User: The target is a DUF4286 family protein from Fastidiosibacteraceae.

Target sequence: MILYQVNLEVDKGIAERYLTWLNHHKDEMLKFKGFIDANIYLDQQQTKQDQLTLSVIYQIISMDELNEYFRIHAKAMQEEGIARFGGRFHASRRILRPYNDEKAPPSPD

Starting minibinder: SVYLGIKVKNMDEFEEAAEKIIKEIKDPEKAAKILAEILKANGKLSEVYINQLKFIAEFNKPFRKYFELVIKYAEELRKQ

Computed backbone of the complex, before any changes:
Amino acid sequence: MILYQVNLEVDKGIAERYLTWLNHHKDEMLKFKGFIDANIYLDQQQTKQDQLTLSVIYQIISMDELNEYFRIHAKAMQEEGIARFGGRFHASRRILRPYNDEKAPPSPD
Amino acid sequence: SVYLGIKVKNMDEFEEAAEKIIKEIKDPEKAAKILAEILKANGKLSEVYINQLKFIAEFNKPFRKYFELVIKYAEELRKQ
């Protein structure tokens, strides 16, 4: 289980239109192999008066499926946001895994 | 034409400009042709931009018929 977190800073002047588009965009993302769920979160600690801070968190079955998304689909999906709202938002990304989902490699004793 | 100088950085700006132009021009065919030429002049005829235009037509119900015409003329210009 992998979390793909997209952190967004969006100009407040487009926030309503951006969220409407983002709701549709996340549903298109869920059509990709191994994408299980997607949720939008508004940041409770707003640090800028002119920007809305939020995240989309995708739940993906494994790193293999996320790597396939990056190889095949990611450029096109990211280009959609730039085509629609380029210059009015900023995105950063994190990839997270559960701490207890991995086995350490065997140590030589 | 006064519309030839319009610059749009992205399709959200195009949508806003398009609504103003549609309100000024009462002829849907004429408005849609001008809007398609604006897309061409701004380099916004590739597939990704047409796809965003289709989204606009789907969700902007008051202006849907105009944006459907814009898609038609934009695709015609793209083929040339």

Reply: All structures and binding outcomes here are in silico predictions, with designs judged by how a model scores their interface.

User: The first candidate makes two swaps in the binder's third helix, Y49G and Q52Y. Y49 rests on the target's A83, while Q52 hydrogen-bonds to the target's W21 and lies against its R84. What happens?

Reply: Predicted binding is greatly reduced, and no reliable bound arrangement emerges. Glycine removes a side chain and tends to weaken a helix, while tyrosine may be too bulky for glutamine's place. Either could be responsible. The starting design remains the current lead.

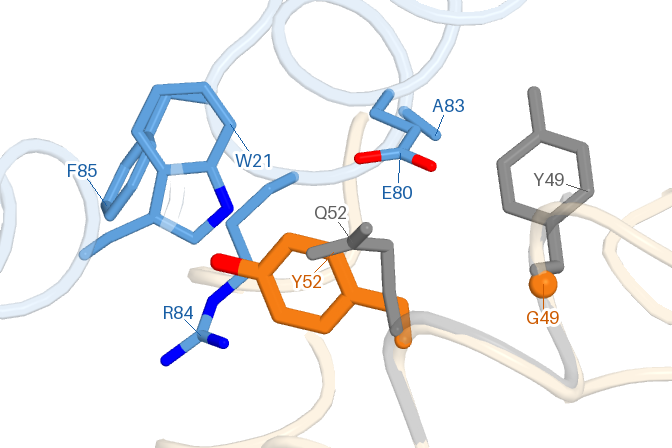
Y49G and Q52Y laid onto the earlier pose near W21, A83 and R84, with old side chains gray, new ones orange and target residues blue. Throughout, dashed lines are the polar contacts of just the one model drawn; the text counts only contacts that most of the models share.

User: What about Q52I, at that same site, with I34E? I34, in the binder's second helix, has no lasting contact with the target.

Reply: This candidate is inferior by the score and is dropped. E34 makes no stable contact either. I52 touches the target's A83 and R84, but its hydrocarbon side chain cannot hydrogen-bond to W21, and the binder's V48 loses contact with the target's E79. The missing bond is a plausible cause, though I34E might also disturb the binder's fold.

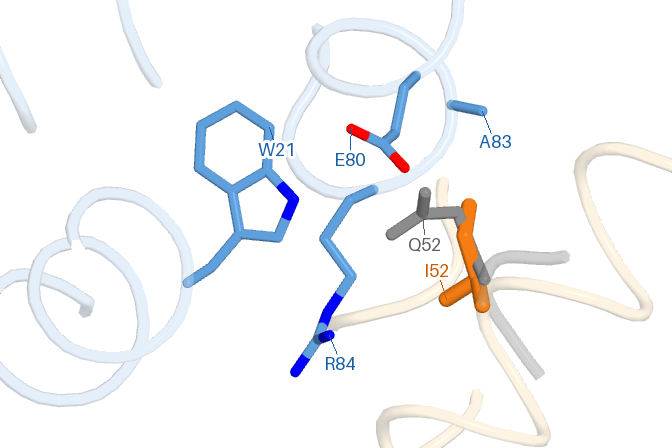
Q52I with the target's W21, E80, A83 and R84.

User: Next is N51K alone. N51 is in the third helix and has no consistent partner on the target.

Reply: The modelled interface improves. K51 lies along the target's E80 and forms a salt bridge with it. Lysine is longer than asparagine and positively charged, which probably lets it reach an acidic group the position was not using. This becomes the current lead.

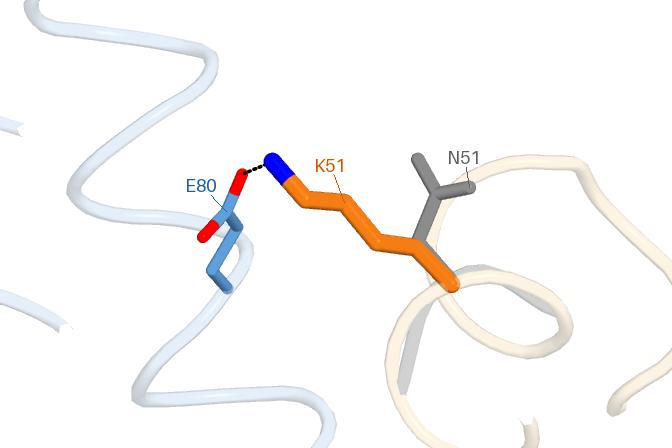
N51K beside the target's E80.

User: Now take D12G with K51M. D12, in the first helix, forms a salt bridge with the target's R17, touches F85 and makes a backbone hydrogen bond to R84. K51 pairs with E80.

Reply: The predicted effect is strongly negative, so the lead stands. The model cannot place this binder with confidence. Neither glycine nor methionine is charged, so two salt bridges are given up at once, and glycine may also loosen the helix. Their shares of the loss cannot be separated.

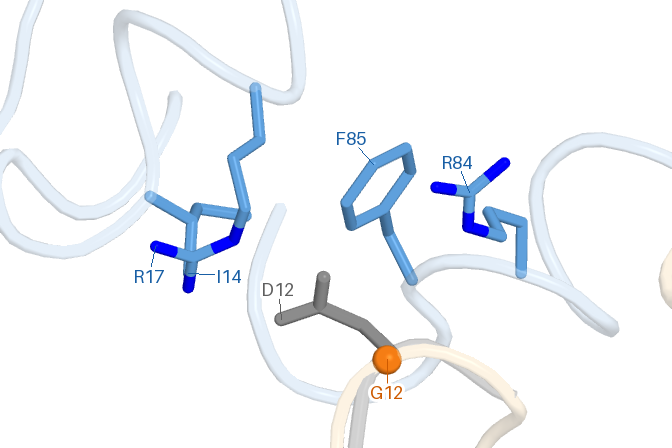
D12G overlaid on the earlier pose, with the target's I14, R17, R84 and F85.

User: How about E16Q with F55M? In the current lead, E16 in the first helix has a salt bridge to the target's R17, and F55 in the third sits against its W21 and H24.

Reply: Predicted binding is improved, and both swaps are carried forward. Q16 touches R17 without the charge pairing, and M55 keeps both of phenylalanine's partners. Elsewhere, the binder's M11 gains a backbone hydrogen bond to R84, D12 settles against R17, and Q52 gains a hydrogen bond to R84. Flexible methionine may let the helices seat more closely, but this candidate alone cannot say which swap matters.

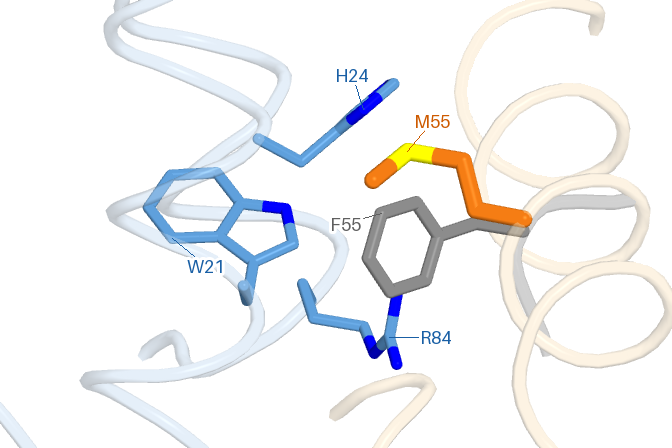
F55M with the target's W21, H24 and R84.

User: The next pair is A41K and Y49H. A41, in the second helix, has no regular contact with the target, and Y49 rests on A83.

Reply: The pair is expected to enhance affinity, and it joins the current lead. K41 still has no stable partner, and H49 rests on A83 as tyrosine does. The contacts do not explain the gain, and neither swap can be credited alone.

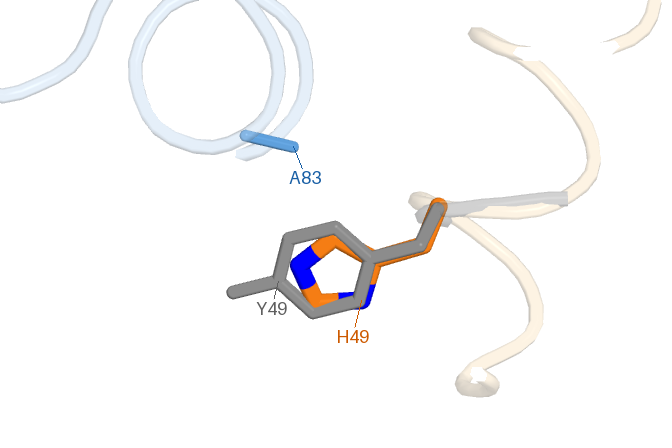
Y49H next to the target's A83.

User: What does Q52G do by itself? Q52 now hydrogen-bonds to both W21 and R84 on the target, and also lies against R84.

Reply: Predicted binding is reduced, so Q52 stays. G52 only grazes R84, and both hydrogen bonds are gone. Glutamine's amide can donate and accept hydrogen bonds, which likely suits a site shared by tryptophan and arginine. Glycine's weak preference for helices may add to the cost.

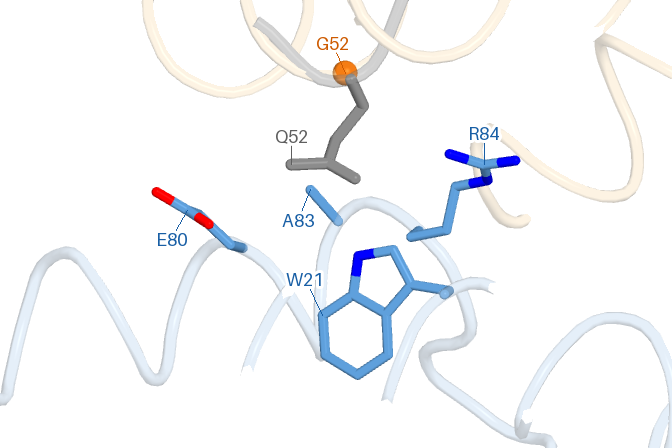
Q52G with the target's W21, E80, A83 and R84.

User: And M55F alone? That restores the original residue where M55 lies against the target's W21 and H24.

Reply: The modelled interface deteriorates, and methionine is retained. F55 only brushes W21, E28, E80 and R84, and the binder's Q52 loses its hydrogen bond to R84. This isolates position 55 and suggests that a pliable chain fits here better than a rigid ring, which may also push the neighbouring turn of helix out of place.

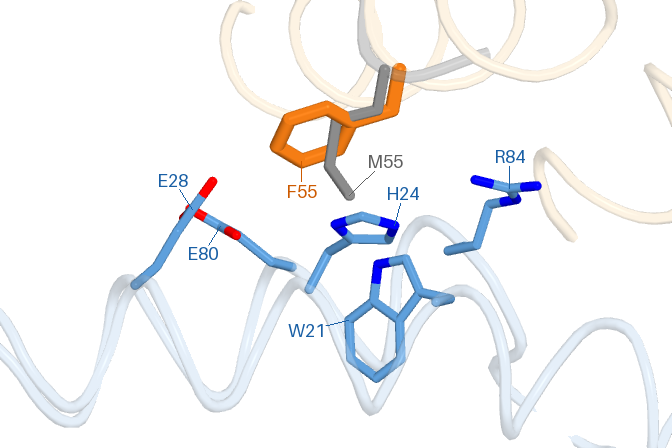
M55F among the target's W21, H24, E28, E80 and R84.

User: Consider N10F with K51R. N10, in the loop before the first helix, touches the target's R84 and F85 and hydrogen-bonds to the backbone of G86. K51 has its salt bridge to E80.

Reply: By the score, this candidate is far inferior to the lead, which is kept. No dependable complex is predicted. Phenylalanine cannot make asparagine's side-chain hydrogen bonds and may crowd the site. Arginine preserves the charge at 51, making N10F the likelier culprit, though the pair does not prove it.

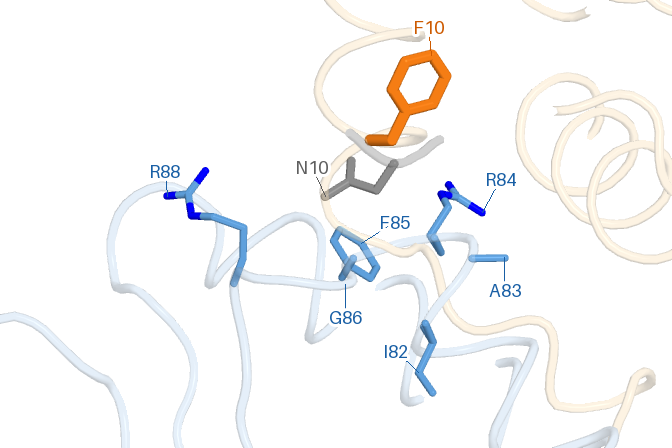
N10F placed on the earlier pose, near the target's R84, F85, G86 and R88.

User: What about Q52K alone, replacing the glutamine that bonds to W21 and R84?

Reply: It is expected to reduce affinity sharply, and is discarded. The model finds no convincing way to dock it. Lysine cannot accept a hydrogen bond through its charged tip, and it brings a positive charge beside the target's R84. Repulsion could explain why it fares worse than simply removing the side chain.

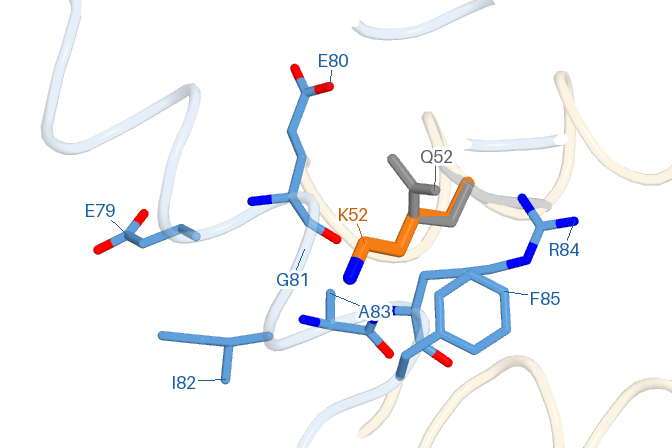
Q52K superimposed on the earlier pose, with the target's E79, E80, A83 and R84.

User: Next come D12S and M55E. D12 touches the target's R17 and F85, with a salt bridge to R17 and a backbone bond to R84. M55 contacts W21 and H24.

Reply: Predicted binding is much reduced, leaving the lead as it is. The binder's position on the target becomes uncertain. Serine gives up the charge that pairs with R17, while glutamate puts a charge against aromatic rings that probably prefer a nonpolar partner. Either or both could account for it.

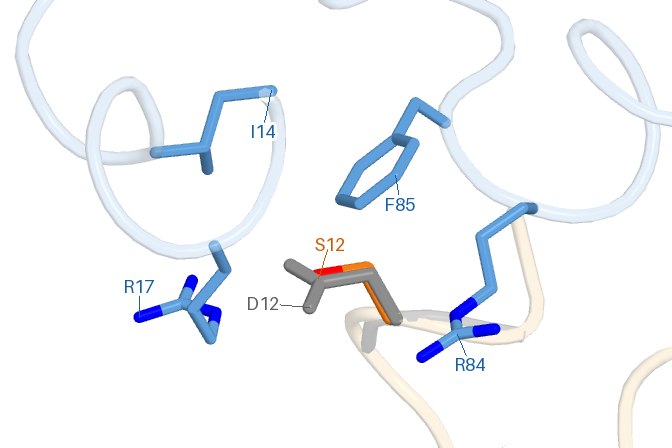
D12S set onto the earlier pose, with the target's I14, R17, R84 and F85.

User: How do M11Q and V48T fare? M11, in the first helix, lies against the target's A83 and R84 and makes backbone hydrogen bonds to both. V48, in the third, touches E79, E80 and A83.

Reply: The modelled interface deteriorates severely, and neither swap is kept. There is no trustworthy pose to inspect. Both swaps roughly preserve size while adding polarity, so the result may mean that the surface around A83 needs nonpolar cover from at least one of these positions.

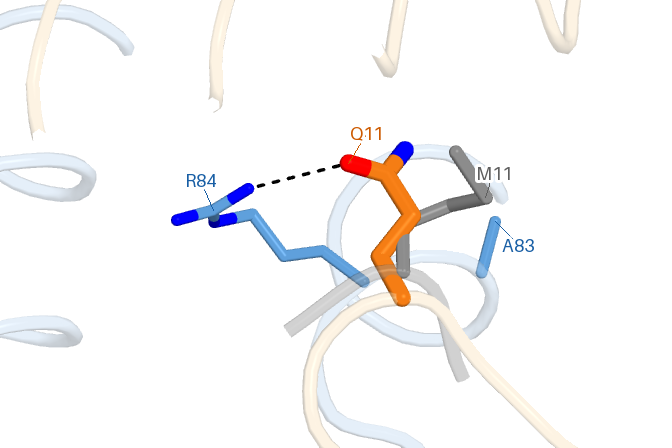
M11Q with the target's A83 and R84.

User: Suppose V48R is combined with K51R. V48 sits against the target's E79, E80 and A83, and K51 lies along E80 and pairs with its charge.

Reply: The predicted effect is heavily negative, and the lead holds. Yet R48 keeps valine's partners and adds salt bridges to E79 and E80, while R51 retains the bridge to E80, though not the packing.

The trouble seems to lie elsewhere. The binder's Q52 shifts toward E80 and A83 and loses its bond to W21, while M11 loses its packing on A83 and its backbone bond to R84. The bulky arginines probably pull the binder out of register, at a cost that extra salt bridges do not repay.

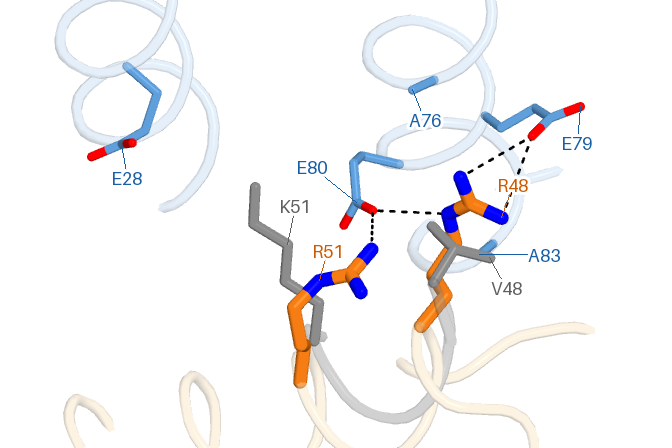
V48R and K51R near the target's E79, E80 and A83.

User: What if Q16E and M55F restore two original residues together? Q16 touches the target's R17, and M55 touches W21 and H24.

Reply: That is inferior by the score, so Q16 and M55 remain. E16 makes no lasting contact despite its complementary charge. F55 rests only on W21, and Q52 again loses its bond to R84. Since M55F is unfavorable by itself, this says little about position 16.

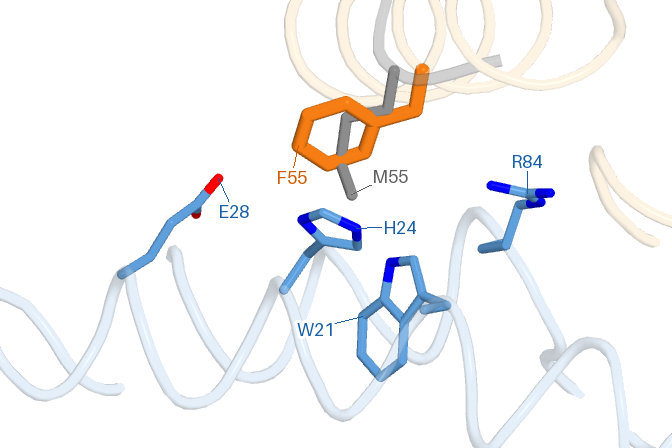
M55F with the target's W21, H24, E28 and R84.

User: Another candidate pairs Q16R with V48N. Q16 lies against R17, and V48 against E79, E80 and A83.

Reply: These swaps are expected to reduce affinity and are not adopted. R16 still touches the target's R17, but places like charges close together. N48 hydrogen-bonds to E79 while giving up valine's packing. Repulsion and lost nonpolar contact are both reasonable explanations.

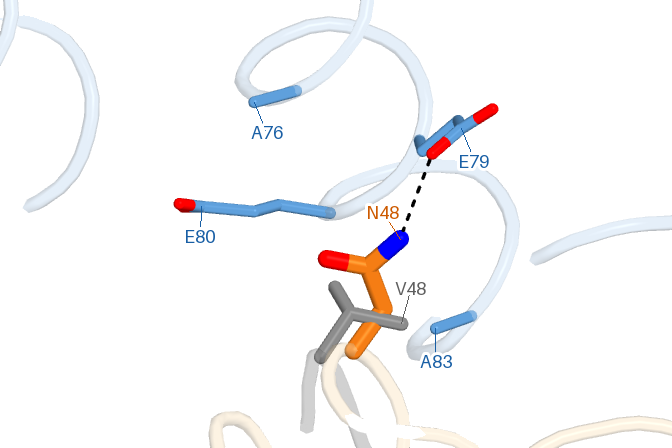
V48N beside the target's A76, E79, E80 and A83.

User: And I56K? I56, in the third helix, rests against the target's R84.

Reply: Predicted binding is drastically reduced, with no credible bound pose, so I56 stays. Isoleucine offers a nonpolar surface for the arginine side chain to lie on. Lysine probably spoils that fit and repels it, much as is suspected at position 52.

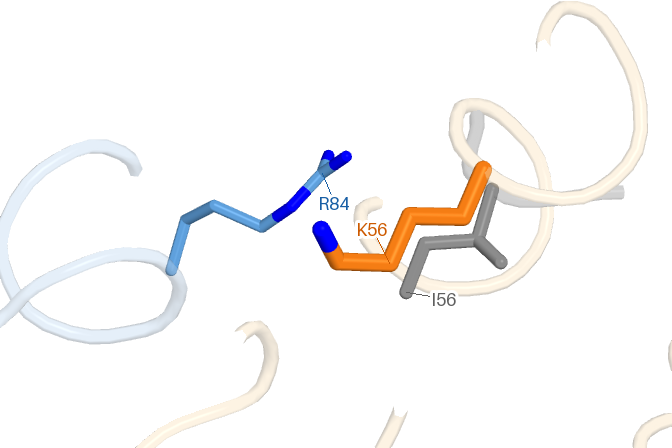
I56K laid over the earlier pose, beside the target's R84.

User: Which design is best overall, and what does this target want?

Reply: The best carries E16Q, A41K, Y49H, N51K and F55M. It is far superior to the start by the score, and its interface is predicted with confidence.

Final sequence: SVYLGIKVKNMDEFEQAAEKIIKEIKDPEKAAKILAEILKKNGKLSEVHIKQLKMIAEFNKPFRKYFELVIKYAEELRKQ

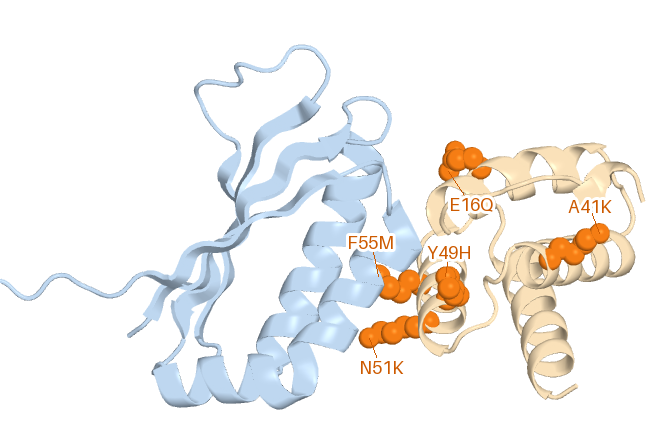
The whole final complex, with the target pale blue, the binder pale orange and side chains that differ from the start as orange spheres.

The predictions favor a binder that surrounds the target's R84, using backbone bonds from M11 and D12, a salt bridge from E15, a neutral amide at 52 that also reaches W21, and nonpolar I56. They favor lysine at 51 for the target's E80, and flexible methionine over phenylalanine at 55 for W21 and H24, the latter also touched by the binder's F59.

On evidence from paired swaps only, they favor small, polar N10 by the target's G86, acidic D12 facing R17, and nonpolar M11 and V48 around A83. Q16, K41 and H49 are compatible, with no individual benefit established.

The predictions argue against positive charge beside R84, and possibly R17, against losing the hydrogen bonds at 52, and against bulky additions that gain salt bridges while disturbing the existing fit.